# Designing a Minibinder for a Proline-Rich Face of HAUS7

The target is HAUS augmin-like complex subunit 7 from Neognathae, a subunit of the augmin complex, which helps new microtubules branch from existing ones. The sequence used here may be one domain of the protein. The binder is a three-helix minibinder of 68 residues.

The chemical problem is a mixed surface. Part of it is helical and offers greasy side chains beside charged ones. The rest is loop, unusually rich in proline. Prolines are rigid and have no backbone N–H to donate, so a binder must meet them largely through packing, while the charged groups nearby call for partners of opposite sign. A good design has to satisfy both demands in one pose.

Structures and outcomes alike are computed, not measured, so every statement about binding below is a prediction.

Target sequence: MAAAEAAAAATLERLEALSCPPVLGGPPRAPPAALELLCRPSPPRRALLRWACTRVYPPLSAELESLPEEDEMRALARLGAQLMLCRADDLALVEGTAPPEQQLQFLQDLLDAVPPLETPPKTRSGPPHTPP

Starting design: MSEEEAEEEIRRLEEMLERMIRAGNKKVSKRILKKMLKRIKELYKEGENEEAEEIAEVFMEMIELADN

In silico complex, binder last:
């Protein structure tokens, strides 16, 4: 198994452990399919990046909803640069056209910024608000 | 923004990160937050205050989410 395929499989496992919606509920993926999903342009890949970035910085969600796809990719790259994970003009990393090794490193670093789901929320129903 | 105001903002961000670390909070990577803080300091030193403030807002939101 190629090193990139092994890294992609590990990254996909991390995404599944974080309950990333675009990777849940689909068929199990062998390492070559994991590499394709994570490192080639596709609607599911864009959705998982959008999810990860908005988990890191939730105010981004409202900004992204008003943007065309091209501007969405620029906004995601900008956040990546603010997190010191890439350059602001590294659209190839975000769009999925950069070398797979670079994309997987970027994803792995990004997931280090995503909060874990280990701590349950205090209130399970409805949106969280500060109780009196 | 004066140099003194930038230094005070940096100190405030440093205190936020230190408090998170002392509390043993592992919800957000301190490695990434330390890199961001270093970049914020560089930007203030270069006079790029607007860019520094934008990164500082992301930094603060990440810590606030970790406190919840």
């Amino acid at each position: 198994m190629a090193a990139a395929e092994a890294a992609a499989a590990a990254t996909l496992e991390r995404l599944e452990a974080l309950s990333c919606p675009p990777v849940l509920g689909g068929p199990p993926r062998a390492p070559p399919a994991a590499l394709e999903l994570l490192c080639r342009p596709s609607p599911p890949r864009r959705a998982l990046l959008r999810w990860a970035c908005t988990r890191v910085y939730p105010p981004l969600s409202a900004e992204l909803e008003s943007l065309p796809e091209e501007d969405e990719m620029r906004a995601l790259a900008r956040l990546g640069a603010q997190l010191m994970l890439c350059r602001a003009d590294d659209l190839a990393l975000v769009e999925g056209t950069a070398p797979p090794e670079q994309q997987l490193q970027f994803l792995q670093d990004l997931l280090d910024a995503v909060p874990p789901l280990e701590t349950p929320p205090k209130t399970r129903s409805g949106p969280p608000h500060t109780p009196p | 923004m004066s140099e003194e105001e930038a230094e005070e903002e940096i100190r405030r961000l440093e205190e936020m990160l230190e408090r998170m670390i002392r509390a043993g909070n592992k919800k957000v990577s301190k490695r990434i937050l330390k890199k961001m803080l270093k970049r914020i300091k560089e930007l203030y030193k270069e006079g790029e205050n607007e860019e520094a403030e934008e990164i500082a807002e992301v930094f603060m939101e990440m810590i606030e989410l970790a406190d919840n």

In the starting model, the binder's second and third helices face the target. On helix 2, R31 forms a salt bridge with target D109 and D112, I32 packs against D112 and A113, and M36 packs against L83. Just before that helix, S29 makes a backbone-to-backbone hydrogen bond with D112. On helix 3, E54 pairs with target R78, while I55, V58, E61, M62 and L65 line a strip running from Q82 to the prolines P58 and P59. Each trial changes the best design so far, called the template.

## 1. K26V, R39G, V58F and E61R

Four substitutions come together: K to V at position 26, R to G at 39, V to F at 58 and E to R at 61. In the template, K26 sits in the loop before helix 2 with no steady contact. R39, on helix 2, packs against target M84. On helix 3, V58 lies against Y57 and L79, and E61 against Y57 and P59.

Set against the template, the variant is predicted to be inferior, so the template stays. V26 now meets P116, and F58 reaches Q82 and L83 as well as its old partners. But G39 nearly loses M84, R61 trades packing for a hydrogen bond to Y57, and L65 loses P58 as the whole pose shifts. The larger F58 may help to force that shift, though the four changes cannot be separated.

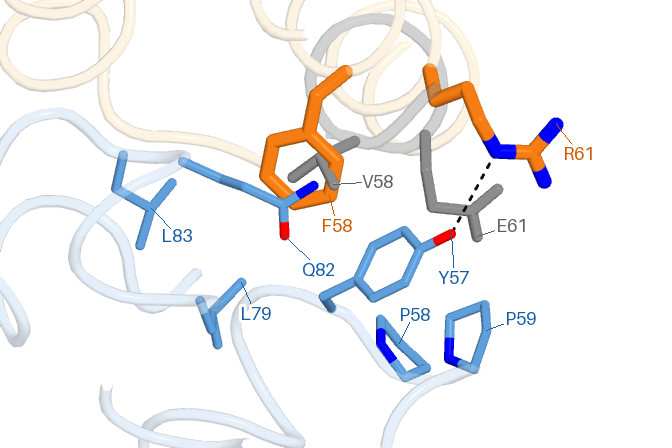
Close-up of V58F and E61R near target residues Y57, P58, P59, L79, Q82 and L83, with the old side chains in gray, the new ones in orange and the target's residues in blue. In every panel, a dashed line is a polar contact in that particular model; the text goes by what most predictions agree on, which may be fewer bonds.

## 2. V58I

The substitution is V to I at position 58, in the middle of helix 3's contact face. V58 packs against target Y57 and L79.

With I at position 58, the modelled association with the target seems to improve, and this variant becomes the template. I58 keeps Y57 and L79 and adds Q82. Isoleucine is one methylene larger than valine and just as nonpolar, so the likely gain is a little more buried hydrophobic surface.

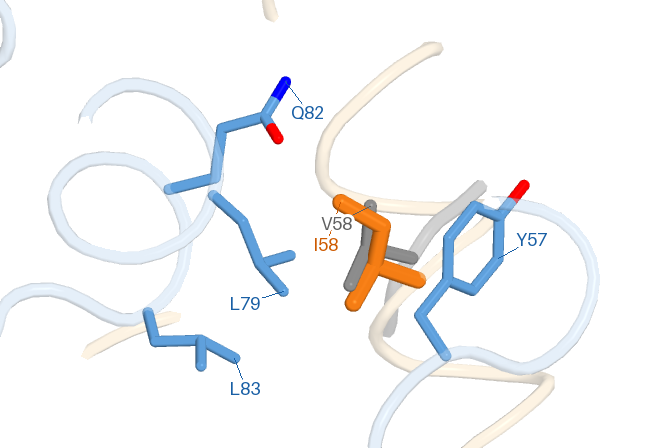
Close-up of V58I near target residues Y57, L79, Q82 and L83.

## 3. I55V and I58L

Two substitutions on helix 3 are made together: I to V at position 55 and I to L at position 58. I55 packs against target Q82, and I58 against Y57, L79 and Q82.

Compared with the template, the pair is predicted to reduce affinity for the target severely, and the template is kept. The modelling settles on no trustworthy pose, so the new contacts are unknown. Leucine has the same size and polarity as isoleucine, so neither property explains a loss at position 58. V55 is slightly smaller than I55 and may fill its place less well, but the trial does not say which change matters.

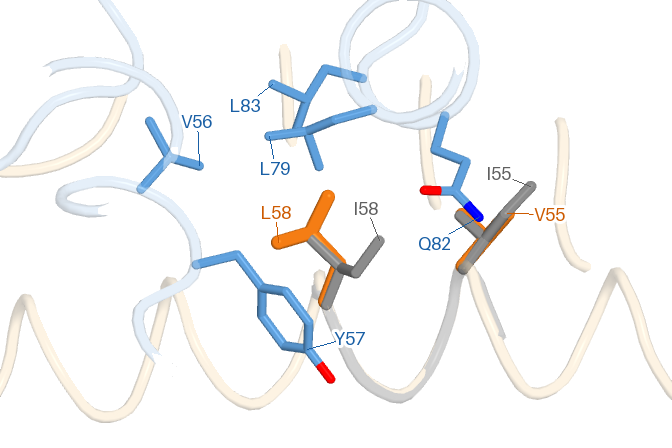
Close-up of I58L and I55V, the variant laid onto the earlier design's pose, near target residues V56, Y57, L79, Q82 and L83.

## 4. K27T and R31M

Here K becomes T at position 27, in the loop before helix 2, and R becomes M at position 31, on helix 2 itself. K27 packs against target P116. R31 forms the salt bridge with D109 and D112.

Set against the template, this variant is predicted to be far inferior, and it is not carried forward. Again no reliable pose emerges. Methionine is uncharged and cannot pair with the two aspartates, which probably contributes, although the loss of K27 may share the blame.

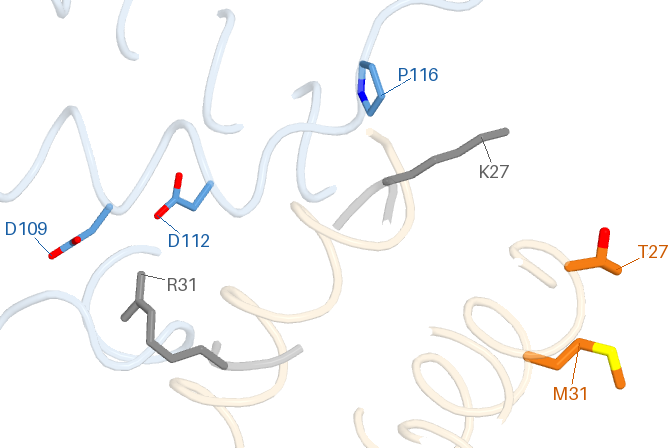
Close-up of K27T and R31M, the variant laid onto the earlier design's pose, near target residues D109, D112 and P116.

## 5. I55F, E57P, I58M and N68G

Four substitutions arrive at once: I to F at position 55, E to P at 57, I to M at 58 and N to G at 68. The first three are on helix 3. I55 packs against Q82, E57 hydrogen-bonds to and packs on target Y57, and I58 covers Y57, L79 and Q82. N68, at the chain's end, has no steady contact.

With these changes, the association seems, by prediction, to deteriorate sharply, and the template stands. The variant has no dependable pose to read. One plausible factor is P57, since proline is poorly tolerated inside a helix and cannot replace the charged side chain that bonds to Y57. The trial cannot isolate it from the others.

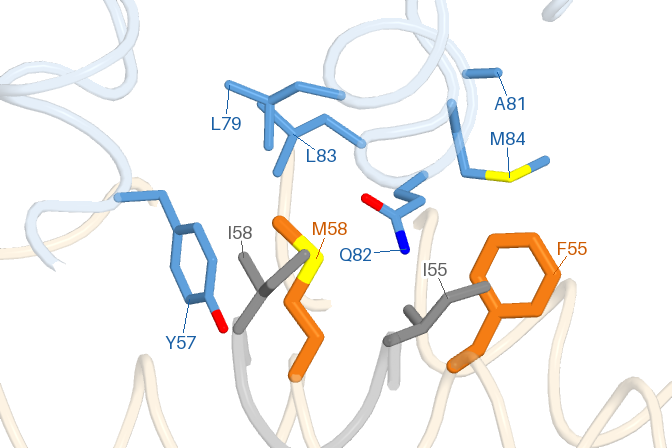
Close-up of I58M and I55F near target residues Y57, L79, A81, Q82, L83 and M84.

## 6. I58W

A single substitution, I to W at position 58, tests a large aromatic group where I58 packs against target Y57, L79 and Q82.

Compared with the template, it is predicted to reduce affinity for the target by a wide margin, so I58 remains. No credible bound pose is found. Tryptophan is much bulkier than isoleucine, and the likeliest explanation is that this spot has no room for it.

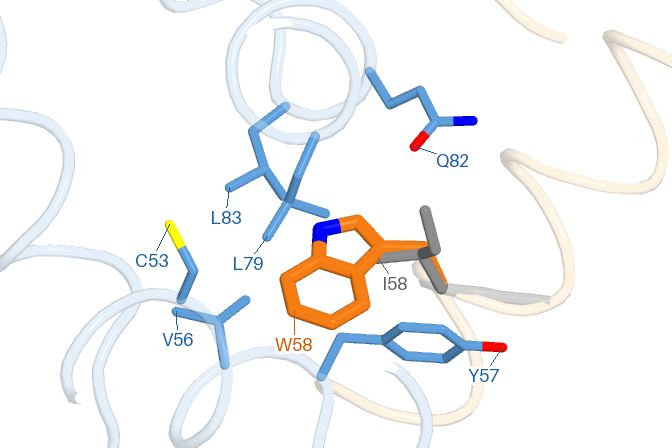
Close-up of I58W, the variant laid onto the earlier design's pose, near target residues C53, V56, Y57, L79, Q82 and L83.

## 7. I58M

The same position now takes I to M, alone. The residue being replaced still packs against target Y57, L79 and Q82.

Set against the template, the variant is predicted to be far inferior, and the template is unchanged. The model gives no pose worth interpreting. Because this substitution stands alone, it shows that M58 is enough by itself to bring a large predicted loss, and so could account for much of trial 5. Methionine is nonpolar and similar in size to isoleucine, so the known contacts do not explain why it fares so badly.

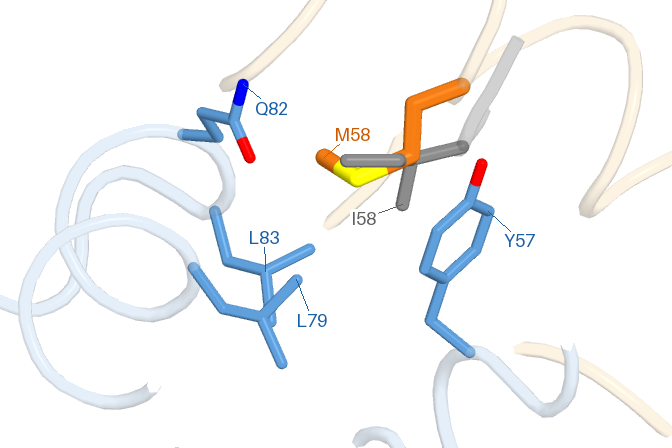
Close-up of I58M near target residues Y57, L79, Q82 and L83.

## 8. E61W and N68Q

Two substitutions are paired: E to W at position 61, one helical turn beyond I58 or nearly so, and N to Q at position 68. E61 packs against target Y57, P58 and P59. N68 has no steady contact.

With both in place, the modelled association seems to improve, and the pair enters the template. W61 keeps all three partners and adds P127, while Q68 only grazes T119. I32 also gains L85. The broad, nonpolar ring of tryptophan suits a cluster of prolines and a tyrosine better than a charged glutamate does, so W61 is the likelier source of the gain, though N68Q was not tested separately.

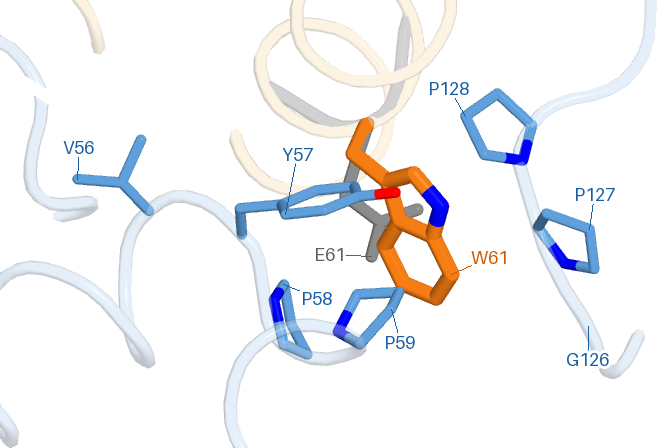
Close-up of E61W, the old binder laid onto the new pose, near target residues V56, Y57, P58, P59, G126, P127 and P128.

## 9. I32Y

The substitution is I to Y at position 32, on helix 2. I32 packs against target L85, D112 and A113, next to the R31 salt bridge.

Compared with the template, Y32 is predicted to reduce affinity for the target greatly, and I32 is retained. Y32 turns to L83 and M84, with a hydrogen bond to the backbone of L83. M36 gains M84 and E54 gains a hydrogen bond to Q82, but S29 loses its backbone bond to D112 and M62 loses L83. Tyrosine is larger and more polar than isoleucine, and probably cannot sit in the same place without disturbing its neighbors.

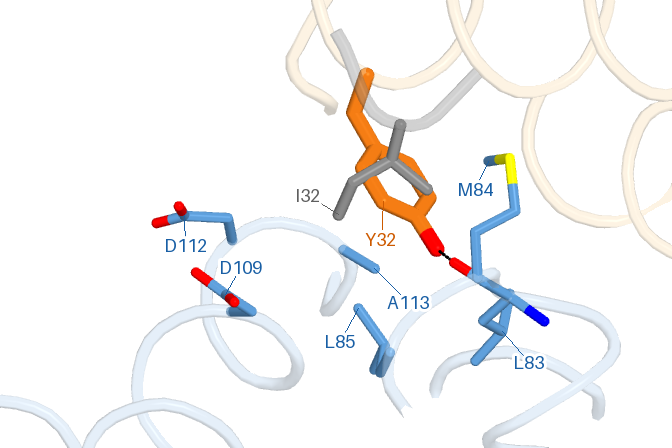
Close-up of I32Y near target residues L83, M84, L85, D109, D112 and A113.

## 10. L65M and D67Y

Near the end of helix 3, L becomes M at position 65 and D becomes Y at position 67. L65 packs against target P58 and P115. D67 has no steady contact.

Set against the template, the variant is predicted to be indistinguishable, so the template is kept. M65 holds P115 but gives up P58, Y67 still finds no steady partner, and V28 gains P115. Methionine is also nonpolar, which may be why the exchange costs little.

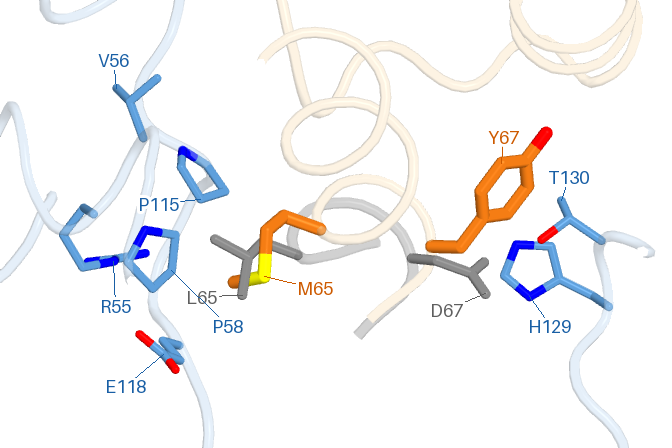
Close-up of L65M and D67Y near target residues R55, V56, P58, P115, E118, H129 and T130.

## 11. I58V and D67Q

I returns to V at position 58, and D becomes Q at position 67. I58 packs against target Y57, L79 and Q82, while D67 touches nothing steadily.

With these two changes, the predicted association seems to hold, and the template does not change. V58 gives up Q82 but keeps Y57 and L79, and Q67 remains without a partner. Valine is only slightly smaller and equally nonpolar, so the core of the contact survives. The benefit of I over V therefore looks modest, and may depend on the surrounding design.

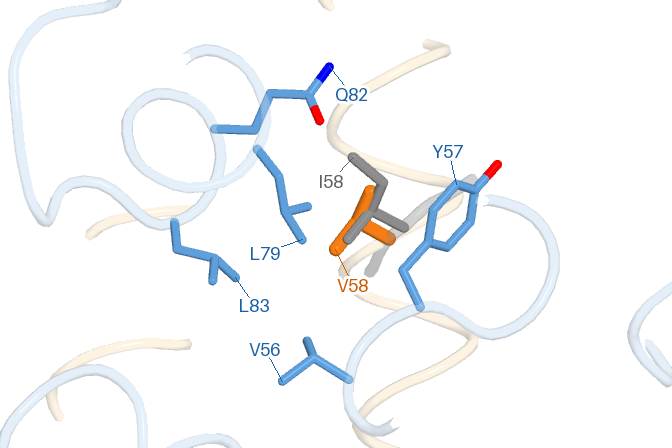
Close-up of I58V near target residues V56, Y57, L79, Q82 and L83.

## 12. R31A, I58V, M60A and L65F

Four substitutions are combined: R to A at position 31, I to V at 58, M to A at 60 and L to F at 65. R31 bridges to target D109 and D112, I58 covers Y57, L79 and Q82, M60 packs against P128, and L65 lies on P58 and P115.

Compared with the template, the set is predicted to reduce affinity for the target drastically, and none of it is carried forward. A31 and A60 have no steady contacts, V58 loses Q82, and I32 loses L85. F65 does gain P120. V58 was tolerated in trial 11, so the other changes are more suspect. The lost charge pairing at position 31 is a reasonable candidate, but it is not isolated.

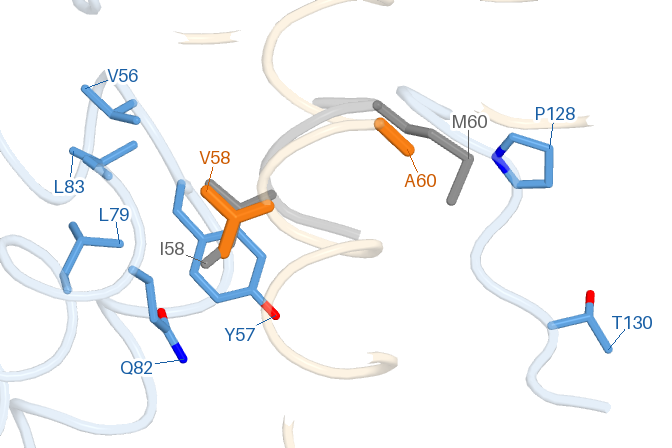
Close-up of I58V and M60A near target residues V56, Y57, L79, Q82, L83, P128 and T130.

## 13. E8R

The substitution is E to R at position 8, on helix 1, where E8 has no steady contact with the target.

Set against the template, this variant is predicted to be indistinguishable, and the template stays. R8 also touches nothing steadily. Even a full reversal of charge seems to matter little this far from the interface.

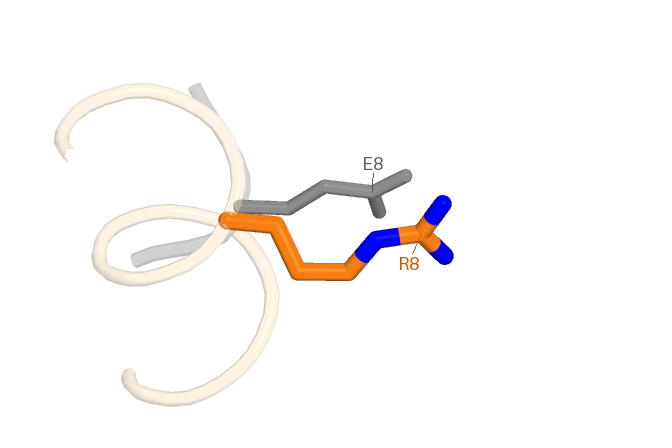
Close-up of E8R, with no target residue close enough to be drawn.

## 14. E8R, K35A, E57D and E64Y

E to R at position 8 returns, joined by K to A at 35, E to D at 57 and E to Y at 64. K35, on helix 2, packs against target M84. On helix 3, E57 hydrogen-bonds to and packs on Y57, and E64 packs against P128.

With all four, the association seems, in the model, to improve, and they all join the template. A35 still meets M84, D57 keeps both its interactions with Y57, Y64 stays on P128, and L65 gains T119. Since E8R alone changed little, the gain probably lies in the other three or in their combination. An aromatic ring is a better match for proline than a charged glutamate, which makes Y64 a plausible contributor, but not a proven one.

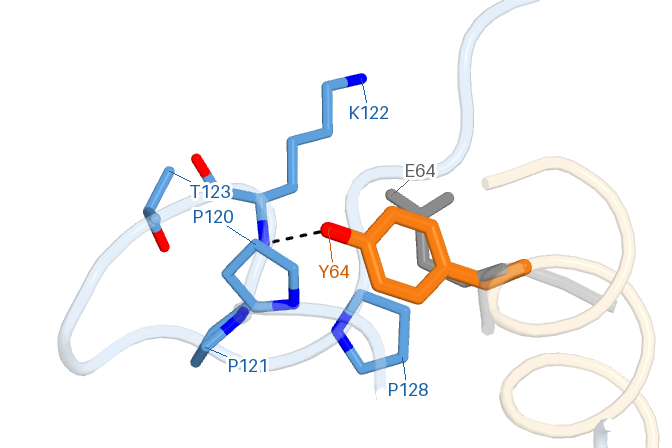
Close-up of E64Y near target residues P120, P121, K122, T123 and P128.

## 15. E54A

One substitution, E to A at position 54 on helix 3, removes the acid that forms a salt bridge with target R78.

Compared with the template, it is predicted to preserve affinity for the target, so the template is left as it is. A54 makes only marginal contact with R78 and Q82. Meanwhile, E51 on the same helix forms a salt bridge with R78 and a hydrogen bond to Q82. The likely reason for the small effect is that one nearby acid replaces the other.

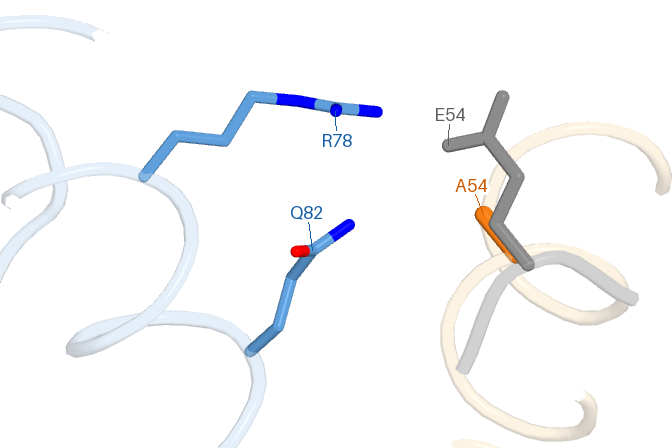
Close-up of E54A near target residues R78 and Q82.

## 16. A35Y, R39Q, L65R and Q68R

Four substitutions are made: A to Y at position 35, R to Q at 39, L to R at 65 and Q to R at 68. A35 and R39 both pack against target M84. L65 packs against P58, P115 and T119, and Q68 lightly touches P120.

Set against the template, the variant is predicted to be far inferior, and the template stands. Y35 and Q39 keep M84, and R68 packs against P121. R65 gains a hydrogen bond to the backbone of R55 and a salt bridge with E118, but it also brings a positive charge close to the positively charged R55. That repulsion may contribute to the loss, though the combination hides each change's share.

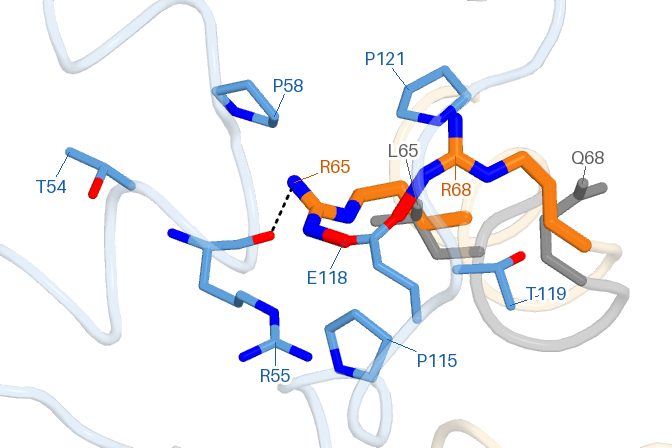
Close-up of L65R and Q68R near target residues T54, R55, P58, P115, E118, T119 and P121.

## The best design

The best design is the template from trial 14. It carries V58I, E61W, N68Q, E8R, K35A, E57D and E64Y, and is predicted to bind far better than the starting design.

Final design: MSEEEAEREIRRLEEMLERMIRAGNKKVSKRILKAMLKRIKELYKEGENEEAEEIADIFMWMIYLADQ

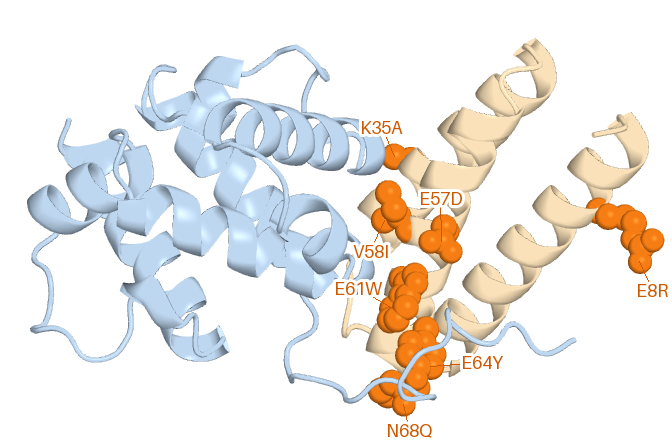
The whole final complex, with the target in pale blue, the binder in pale orange and the side chains that differ from the start shown as orange spheres.

## What this target wants from a binder

The predictions favor a nonpolar strip on helix 3. Position 58, facing target Y57, L79 and Q82, wants I or V. M fails there alone, as does bulky W, while L and F appear only in losing combinations. Position 65, facing P58 and P115, seems to accept L or M. R there is doubtful, and F is unresolved.

Against the prolines, aromatic side chains look promising. W61 covers Y57, P58, P59 and P127, and Y64 meets P128, although both gains came with other substitutions. The same W is predicted to be harmful at position 58, so aromatic bulk belongs at the proline edge, not in the middle of the strip.

On helix 2, I32 should stay, since Y is predicted to be very costly. A positive charge at position 31 suits D109 and D112, and both combinations that removed it fared much worse. Across from R78, one acid seems to suffice, from either E54 or E51. At position 57, a short acid can keep the bond to target Y57.

Positions without steady contact, such as 8 and 67, appear to offer little to gain or lose. What to avoid is excess bulk in the middle of the strip, loss of the charge facing the aspartates and, more tentatively, a positive charge beside R55.